# Mutating an antibody Fv against a dehydrogenase domain

The target is a bacterial aspartate/homoserine dehydrogenase NAD-binding domain-containing protein: MPNDLFRVAVVGAGETGTPLLRKLLAAPFVELLGVADLDAEAPGMRLASHRGVKTTTDFQELARLGEQLDVLIDVTGVPAVRESLRKAMQETGNHHTVIVHEMVVQLMLSLLNGELVRLKHDTQDY

The starting antibody Fv: VH: QVQLVQSGAEVKKPGSSVKVSCKASGGPSKVSADSWVRQAPGQGLEYLGEVWPQFGYENYNKKFKGRVTITADKSTSTAYMELSSLRSEDTAVYYCARGYLESFGGRKYFEYWGQGTMVTVSS VL: DVVMTQSPLSLPVTLGQPASISCRSSQSLDTGYGDYDLNWFQQRPGQSPRRLIYKGEGDSSGVPDRFSGSGSGTDFTLKISRVEAEDVGVYYCMQSYYDPYTFGQGTKLEIK

Predicted starting complex, target first:
């Protein structure tokens, strides 16, 4: 790939999502295209904004980024959000962007750590 | 403070349909789910499904798939539950309930309840 | 569907004494976040249900401190530290982790 970057967006920026956001912001191989939460003052929203990353209270704006987005991470725990994102990919004909459920993130981190790791706010570093 | 007011009691014949309304007043302009629960006389609670008007999303208990339709009208702040092909075992009090979502990961289930609507199905 | 089993189904209690209601699920309700998706509701005679407890914590909106929830995995408990006359009613647990959401059969609390 010409830029050797993963273009990522995250839906969910509360205490659960903030540790993931810190890792994404620190990774030189990640371009964080946007962060969404319903609460504009959520911890991860403020963190992203301080780093000059786009924030929005309308997560559908992230789905509308189209195929420039490689990975869209949903750490909301809200089935309605998950289904809305799936519908958006279908309706826009996007066959490129991968929607990642928070359980996948937790599984991968736990495997690397050798024991179950929670994404909740009490586990910030991996 | 949120108030949920439901439409009045109904008596229906088997094979017909009923549509119960649930009008919300008060409360914030935030993402919410309007859910429906029923209670047969002298029995417990049974979940029917829910609608998320802002997301255009609905989900139904598969026990009622094909018979229940849950909708919402954002302009009037009113949710509706329609149950078709009524049977005597559908006789119950039908409740609407609303839960708000202020941030992701913080959904409050069935935070506010309507007064209930008695639906009686008899020949 | 996940089956929620409450015990006891009828609970006569002396005023001022503690009460305890058990709820068991047919599958684990532990989330990936170190908590669990279990709710407790109270239905007073002739009234609509109201939520008491979510994930073991009381709802701050008018729920007395004497109500508390605990548990993990498949086993959950609602405790009332000192039963008052206003506590008469039916108590339901509900799991909100699996589709569809399912309720326990209810526990009728009465003052003896």
């Amino acid at each position: 790939m010409p830029n050797d970057l993963f273009r990522v967006a995250v839906v969910g920026a509360g205490e659960t999502g903030t540790p993931l956001l810190r890792k994404l912001l620190a990774a030189p191989f990640v371009e964080l295209l946007g962060v969404a939460d319903l609460d504009a003052e959520a911890p991860g929203m403020r963190l992203a904004s301080h780093r000059g990353v786009k924030t929005t209270t309308d997560f559908q704006e992230l789905a509308r980024l189209g195929e420039q987005l490689d990975v869209l991470i949903d750490v909301t725990g809200v089935p309605a959000v998950r289904e809305s994102l799936r519908k958006a990919m279908q309706e826009t004909g996007n066959h490129h962007t991968v929607i990642v459920h928070e359980m996948v993130v937790q599984l991968m981190l736990s495997l690397l750590n050798g024991e179950l790791v929670r994404l909740k706010h009490d586990t910030q570093d991996y | 403070q949120v108030q949920l007011v439901q439409s009045g009691a109904e008596v229906k014949k088997p094979g017909s349909s009923v549509k119960v309304s649930c009008k919300a007043s008060g409360g914030p302009s935030k993402v919410s789910a309007d859910s429906w629960v029923r209670q047969a006389p002298g029995q417990g609670l049974e979940y029917l499904g829910e609608v998320w008007p802002q997301f255009g999303y609905e989900n139904y208990n598969k026990k009622f798939k094909g018979r229940v339709t849950i909708t919402a009208d954002k302009s009037t702040s009113t949710a509706y539950m329609e149950l078709s092909s009524l049977r005597s075992e559908d006789t119950a009090v039908y409740y609407c309930a609303r839960g708000y979502l202020e941030s992701f990961g913080g959904r409050k289930y069935f935070e506010y309840w309507g007064q209930g609507t008695m639906v009686t199905v008899s020949s | 569907d996940v089956v929620m089993t409450q015990s006891p189904l009828s609970l006569p209690v002396t005023l001022g004494q503690p009460a305890s209601i058990s709820c068991r699920s047919s599958q684990s309700l532990d989330t990936g976040y170190g908590d669990y998706d279990l709710n407790w509701f109270q239905q007073r005679p002739g009234q609509s249900p109201r939520r008491l407890i979510y994930k073991g914590e009381g709802d701050s909106s008018g729920v007395p401190d004497r109500f508390s929830g605990s548990g993990s995995g498949t086993d959950f408990t609602l405790k009332i530290s000192r039963v008052e006359a206003e506590d008469v009613g039916v108590y339901y647990c509900m799991q909100s982790y699996y589709d569809p959401y399912t309720f326990g059969q209810g526990t009728k609390l009465e003052i003896k």

The site includes target loops around G12, D37–D39, T76–V78 and R118–K120, along with helical stretches at P79–K87 and E102–Q106. Binder residues are marked heavy or light and numbered sequentially along each chain. All structures and binding outcomes here are computed, not measured. Each round mutates the template, the best design so far.

## Heavy CDR-H3 and neighbouring loops

Round 1 checks F to L at heavy position 104 with Y to K at light position 33. In silico, it looks like a downgrade. CDR-H3 and CDR-L1 each give up an aromatic ring, but neither this variant nor the starting design docks reliably, so contacts cannot explain the result.

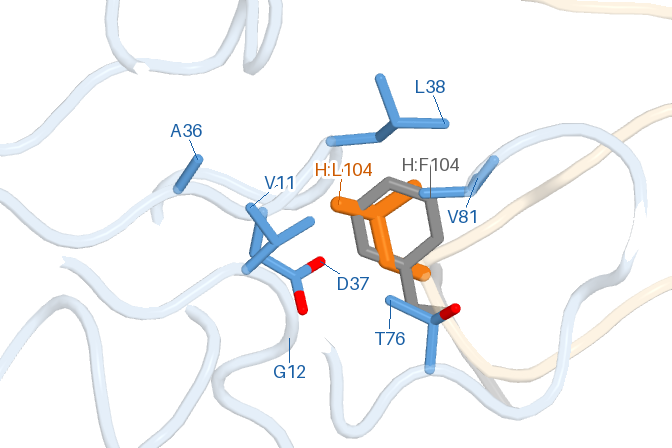
Heavy F to L at position 104 near target V11, L38 and V81, with the old side chain gray, the new one orange and target residues blue. Here and below, any dashes link polar atoms that lie close in one sampled model; the discussion ignores those that don't recur across predictions.

Following round 2, F to W at heavy position 104, the target is predicted to be bound worse than by the template. Tryptophan is aromatic but bulkier. Without a dependable pose, crowding is only a guess.

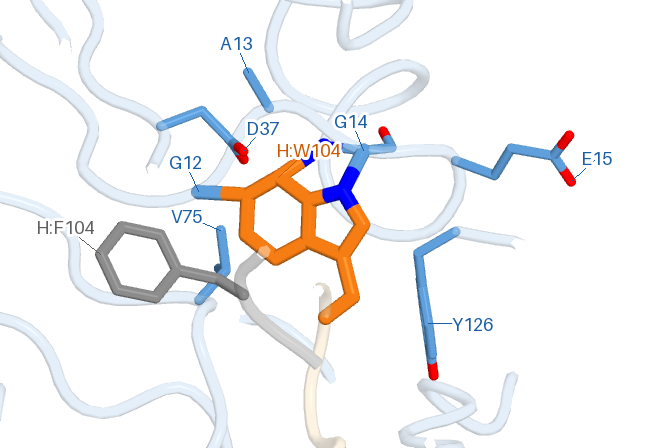
Heavy F to W at position 104, with target G12, E15 and D37.

Round 3 pairs Y to D at heavy position 57 with F to Y at heavy position 104. Predicted direction of binding: downward. CDR-H2 trades a ring for a negative charge while CDR-H3 gains a hydroxyl, and their effects cannot be separated.

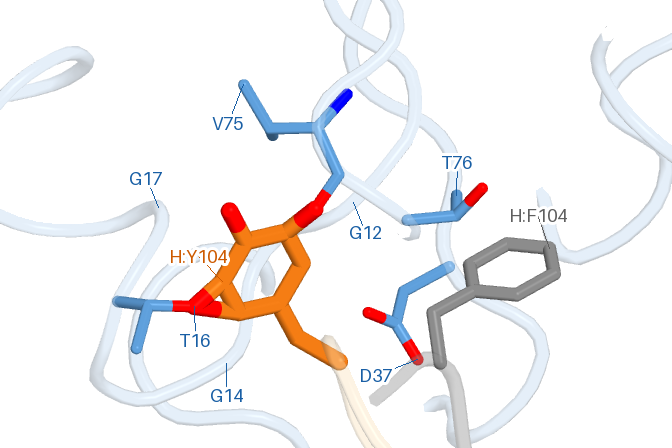
Heavy F to Y at position 104, with target T16, D37 and T76.

Round 4 checks Y to N at heavy position 57, and it looks like a computed downgrade. A small amide may be a poor substitute for the broad ring, though the docking remains uncertain.

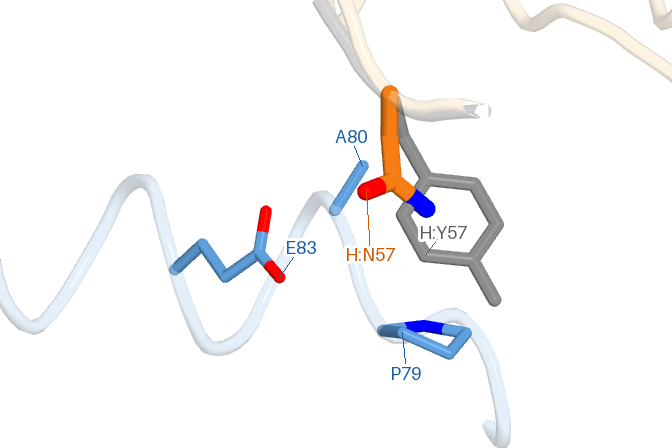
Heavy Y to N at position 57 near target P79, A80 and E83, with the old binder laid onto the new pose.

After round 5, F to R at heavy position 104, binding is expected to be weaker than the template's. A flexible cation replaces a hydrophobic ring, again with no trustworthy contacts to interpret.

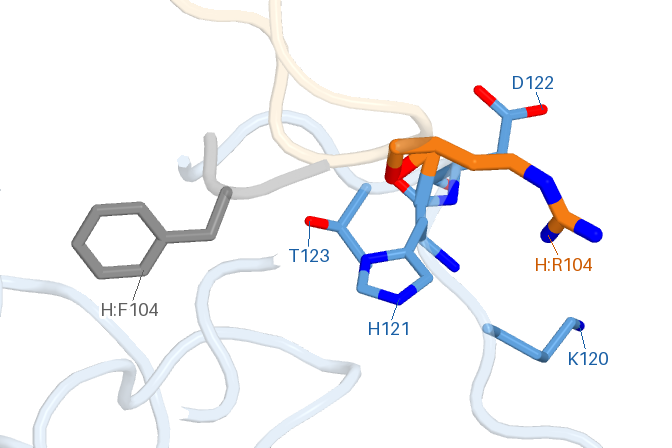
Heavy F to R at position 104 near target K120, H121 and D122, with the old binder laid onto the new pose.

Round 6 combines Y to F at heavy position 57 with S to R at heavy position 103. Modelled binding heads downward. Either the lost hydroxyl or the bulky new charge could be responsible.

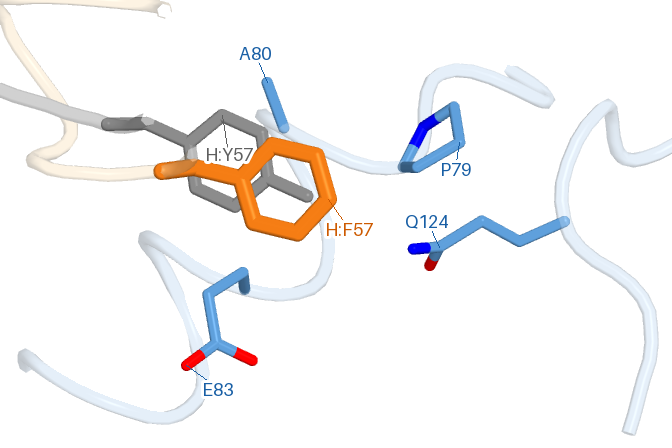
Heavy Y to F at position 57, with target P79, A80 and E83.

Round 7 checks E to Y at heavy position 102 with F to V at heavy position 104. In silico, this is a downgrade. CDR-H3 loses an acid, gains one ring and drops another, without settling on the target. The starting design is still the template.

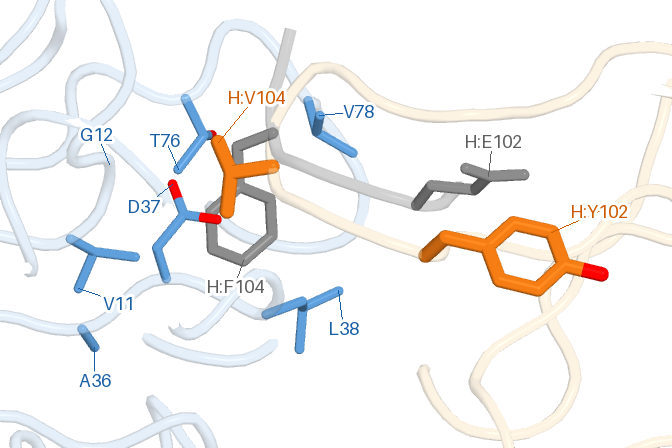
Heavy E to Y at position 102 and F to V at position 104, with target D37, L38 and V78.

Following round 8, Y to H at heavy position 57 and G to P at heavy position 105, the target is predicted to be bound better than by the template. A credible pose now appears: heavy H57 rests against target A80 and E83, while heavy P105 grazes target T16 and T76. Proline restricts a backbone that glycine leaves flexible, so it may work by shaping CDR-H3. Both mutations carry forward.

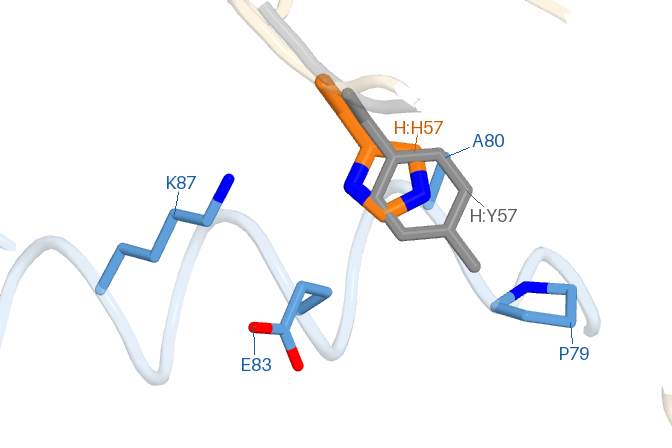
Heavy Y to H at position 57, with target A80, E83 and K87.

Round 9 pairs F to L at heavy position 104 with Y to N at light position 36. Predicted direction: sharply downward. In the template, heavy F104 nestles among target G12, D37, L38, T76, V78 and V81, and its backbone hydrogen-bonds to D37. Light Y36 only brushes target Q124. The variant loses its reliable pose, and the well-enclosed phenylalanine is the likelier reason, although this pair cannot prove it.

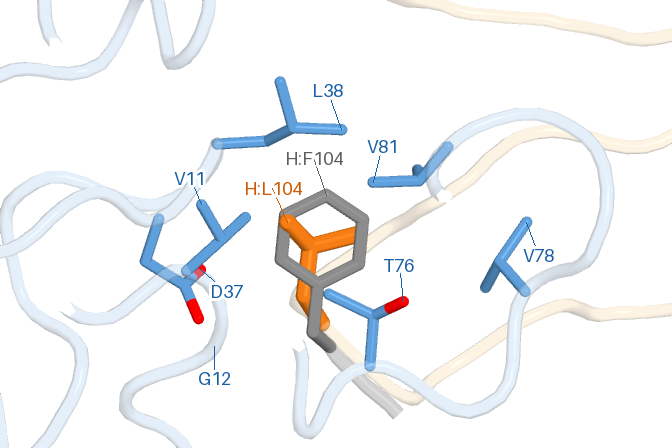
Heavy F to L at position 104, with target G12, L38 and V78.

## Heavy CDR-H2 and the target helix at A80

Round 10 checks H back to Y at heavy position 57, and it looks like a computed upgrade. Tyrosine keeps the contacts with target A80 and E83 and also reaches P79, suggesting that the larger ring covers this helix better. Elsewhere, light D30 gains a salt bridge to target R118, and light Y33 a hydrogen bond to the backbone of target G77.

This becomes the template. It differs from the start only by heavy P105, which isolates the proline as the helpful mutation of round 8.

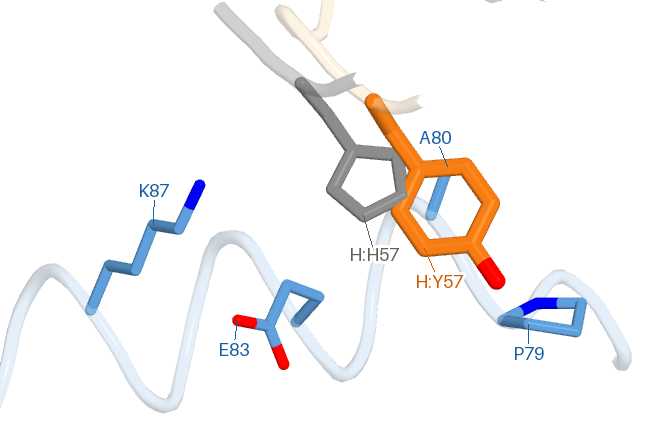
Heavy H to Y at position 57, with target P79, A80 and E83.

## Light CDR-L1 and the heavy-chain loops

After round 11, D to K at light position 30 and Y to L at light position 54, the target is expected to be bound about as well as by the template. The charge reversal exchanges the salt bridge with target R118 for contact with target L116, which may compensate. In the framework, light position 54 loses only a glancing touch on target Y126. Neither mutation is kept.

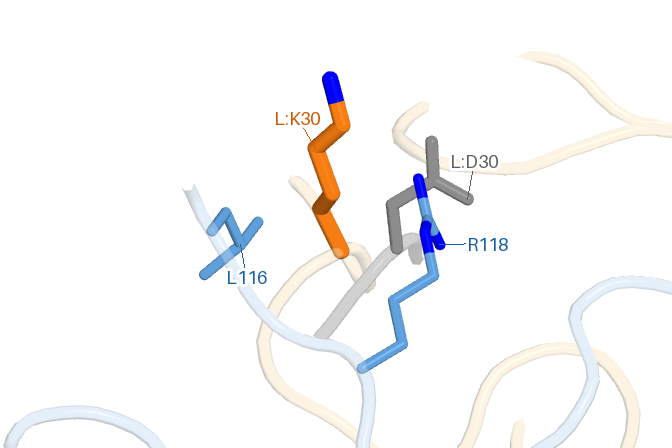
Light D to K at position 30, with target L116 and R118.

Round 12 makes F to L at heavy position 104 alone. Predicted binding falls steeply. In this template, the phenylalanine also contacts target V11 and forms a backbone hydrogen bond with target G14. With leucine, no dependable pose remains. Hydrophobicity alone seems insufficient, and the pocket probably needs the size and flat shape of a phenyl ring.

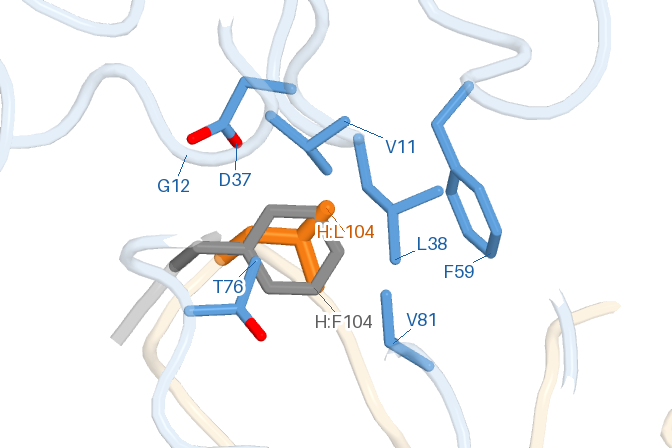
Heavy F to L at position 104, with target V11, D37 and V81.

Round 13 checks F to L at heavy position 104 with T to N at light position 31. In silico, it is a large downgrade. Light T31 only skims target M103 and Q106 in the template. The docking again becomes uncertain, and asparagine does not rescue a loss that leucine can cause alone.

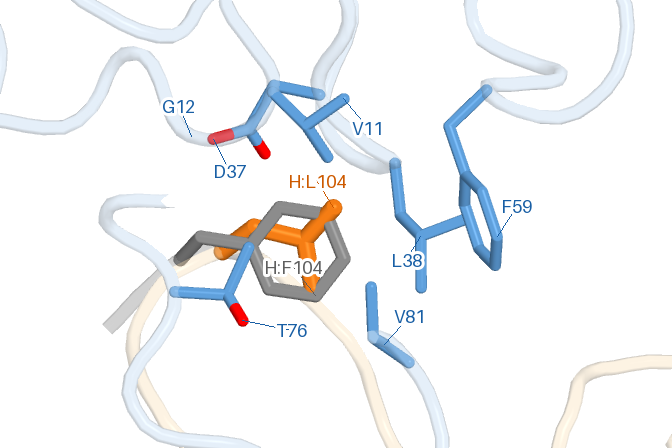
Heavy F to L at position 104, with target L38, F59 and T76.

Following round 14, G to D at heavy position 56 and G to V at light position 32, the target is predicted to be bound better than by the template. Heavy position 56 makes only marginal contact with target K87, before and after. Light G32 merely grazes target L119 and K120, whereas V32 presses against target E102, M103, Q106 and L119 and forms a backbone-to-backbone hydrogen bond with L119.

The pose also shifts. The backbone of light T31 now hydrogen-bonds to target R118, and light Y33 gains contact with target L119 and a hydrogen bond to the backbone of target V75. Heavy Y57 leaves target P79, and light Y36 leaves target K120. Valine plausibly fills space that glycine leaves empty, but neither mutation is tested alone. Both are kept.

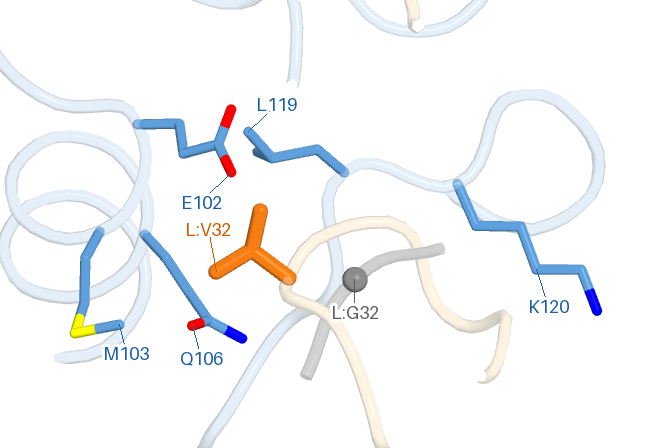
Light G to V at position 32, with target E102, M103, Q106 and L119.

## The whole interface

The best design carries heavy D56, heavy P105 and light V32. It is predicted to bind far better than the start, with moderate confidence in the modelled interface.

Its sequence: VH: QVQLVQSGAEVKKPGSSVKVSCKASGGPSKVSADSWVRQAPGQGLEYLGEVWPQFDYENYNKKFKGRVTITADKSTSTAYMELSSLRSEDTAVYYCARGYLESFPGRKYFEYWGQGTMVTVSS VL: DVVMTQSPLSLPVTLGQPASISCRSSQSLDTVYGDYDLNWFQQRPGQSPRRLIYKGEGDSSGVPDRFSGSGSGTDFTLKISRVEAEDVGVYYCMQSYYDPYTFGQGTKLEIK

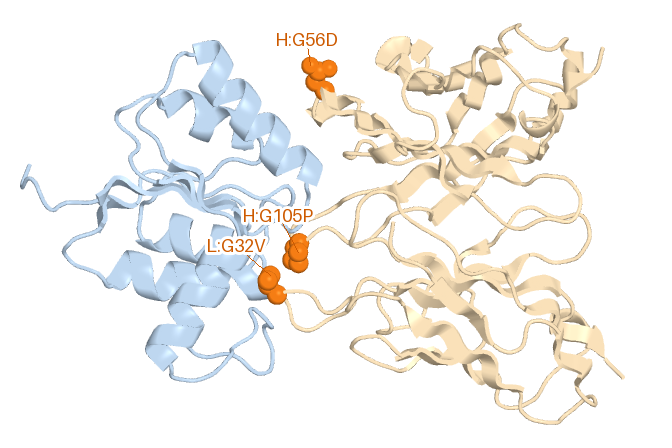
The whole final complex, with the target pale blue, the binder pale orange and side chains that differ from the start as orange spheres.

The predictions favor phenylalanine at heavy position 104, in the pocket lined by target V11, L38, V78 and V81, followed by proline at heavy position 105. They favor tyrosine at heavy position 57, which joins heavy W52 and F55 in an aromatic cover around target A80. On the light chain, the favored design sets a compact hydrophobic V32 against target M103 and L119, while light Y33 hydrogen-bonds to target V75, G77 and E102.

The predictions disfavor leucine, tryptophan or arginine at heavy position 104, and asparagine or histidine at heavy position 57. The other replacements at these two positions also lose, but only in combinations that leave the cause open.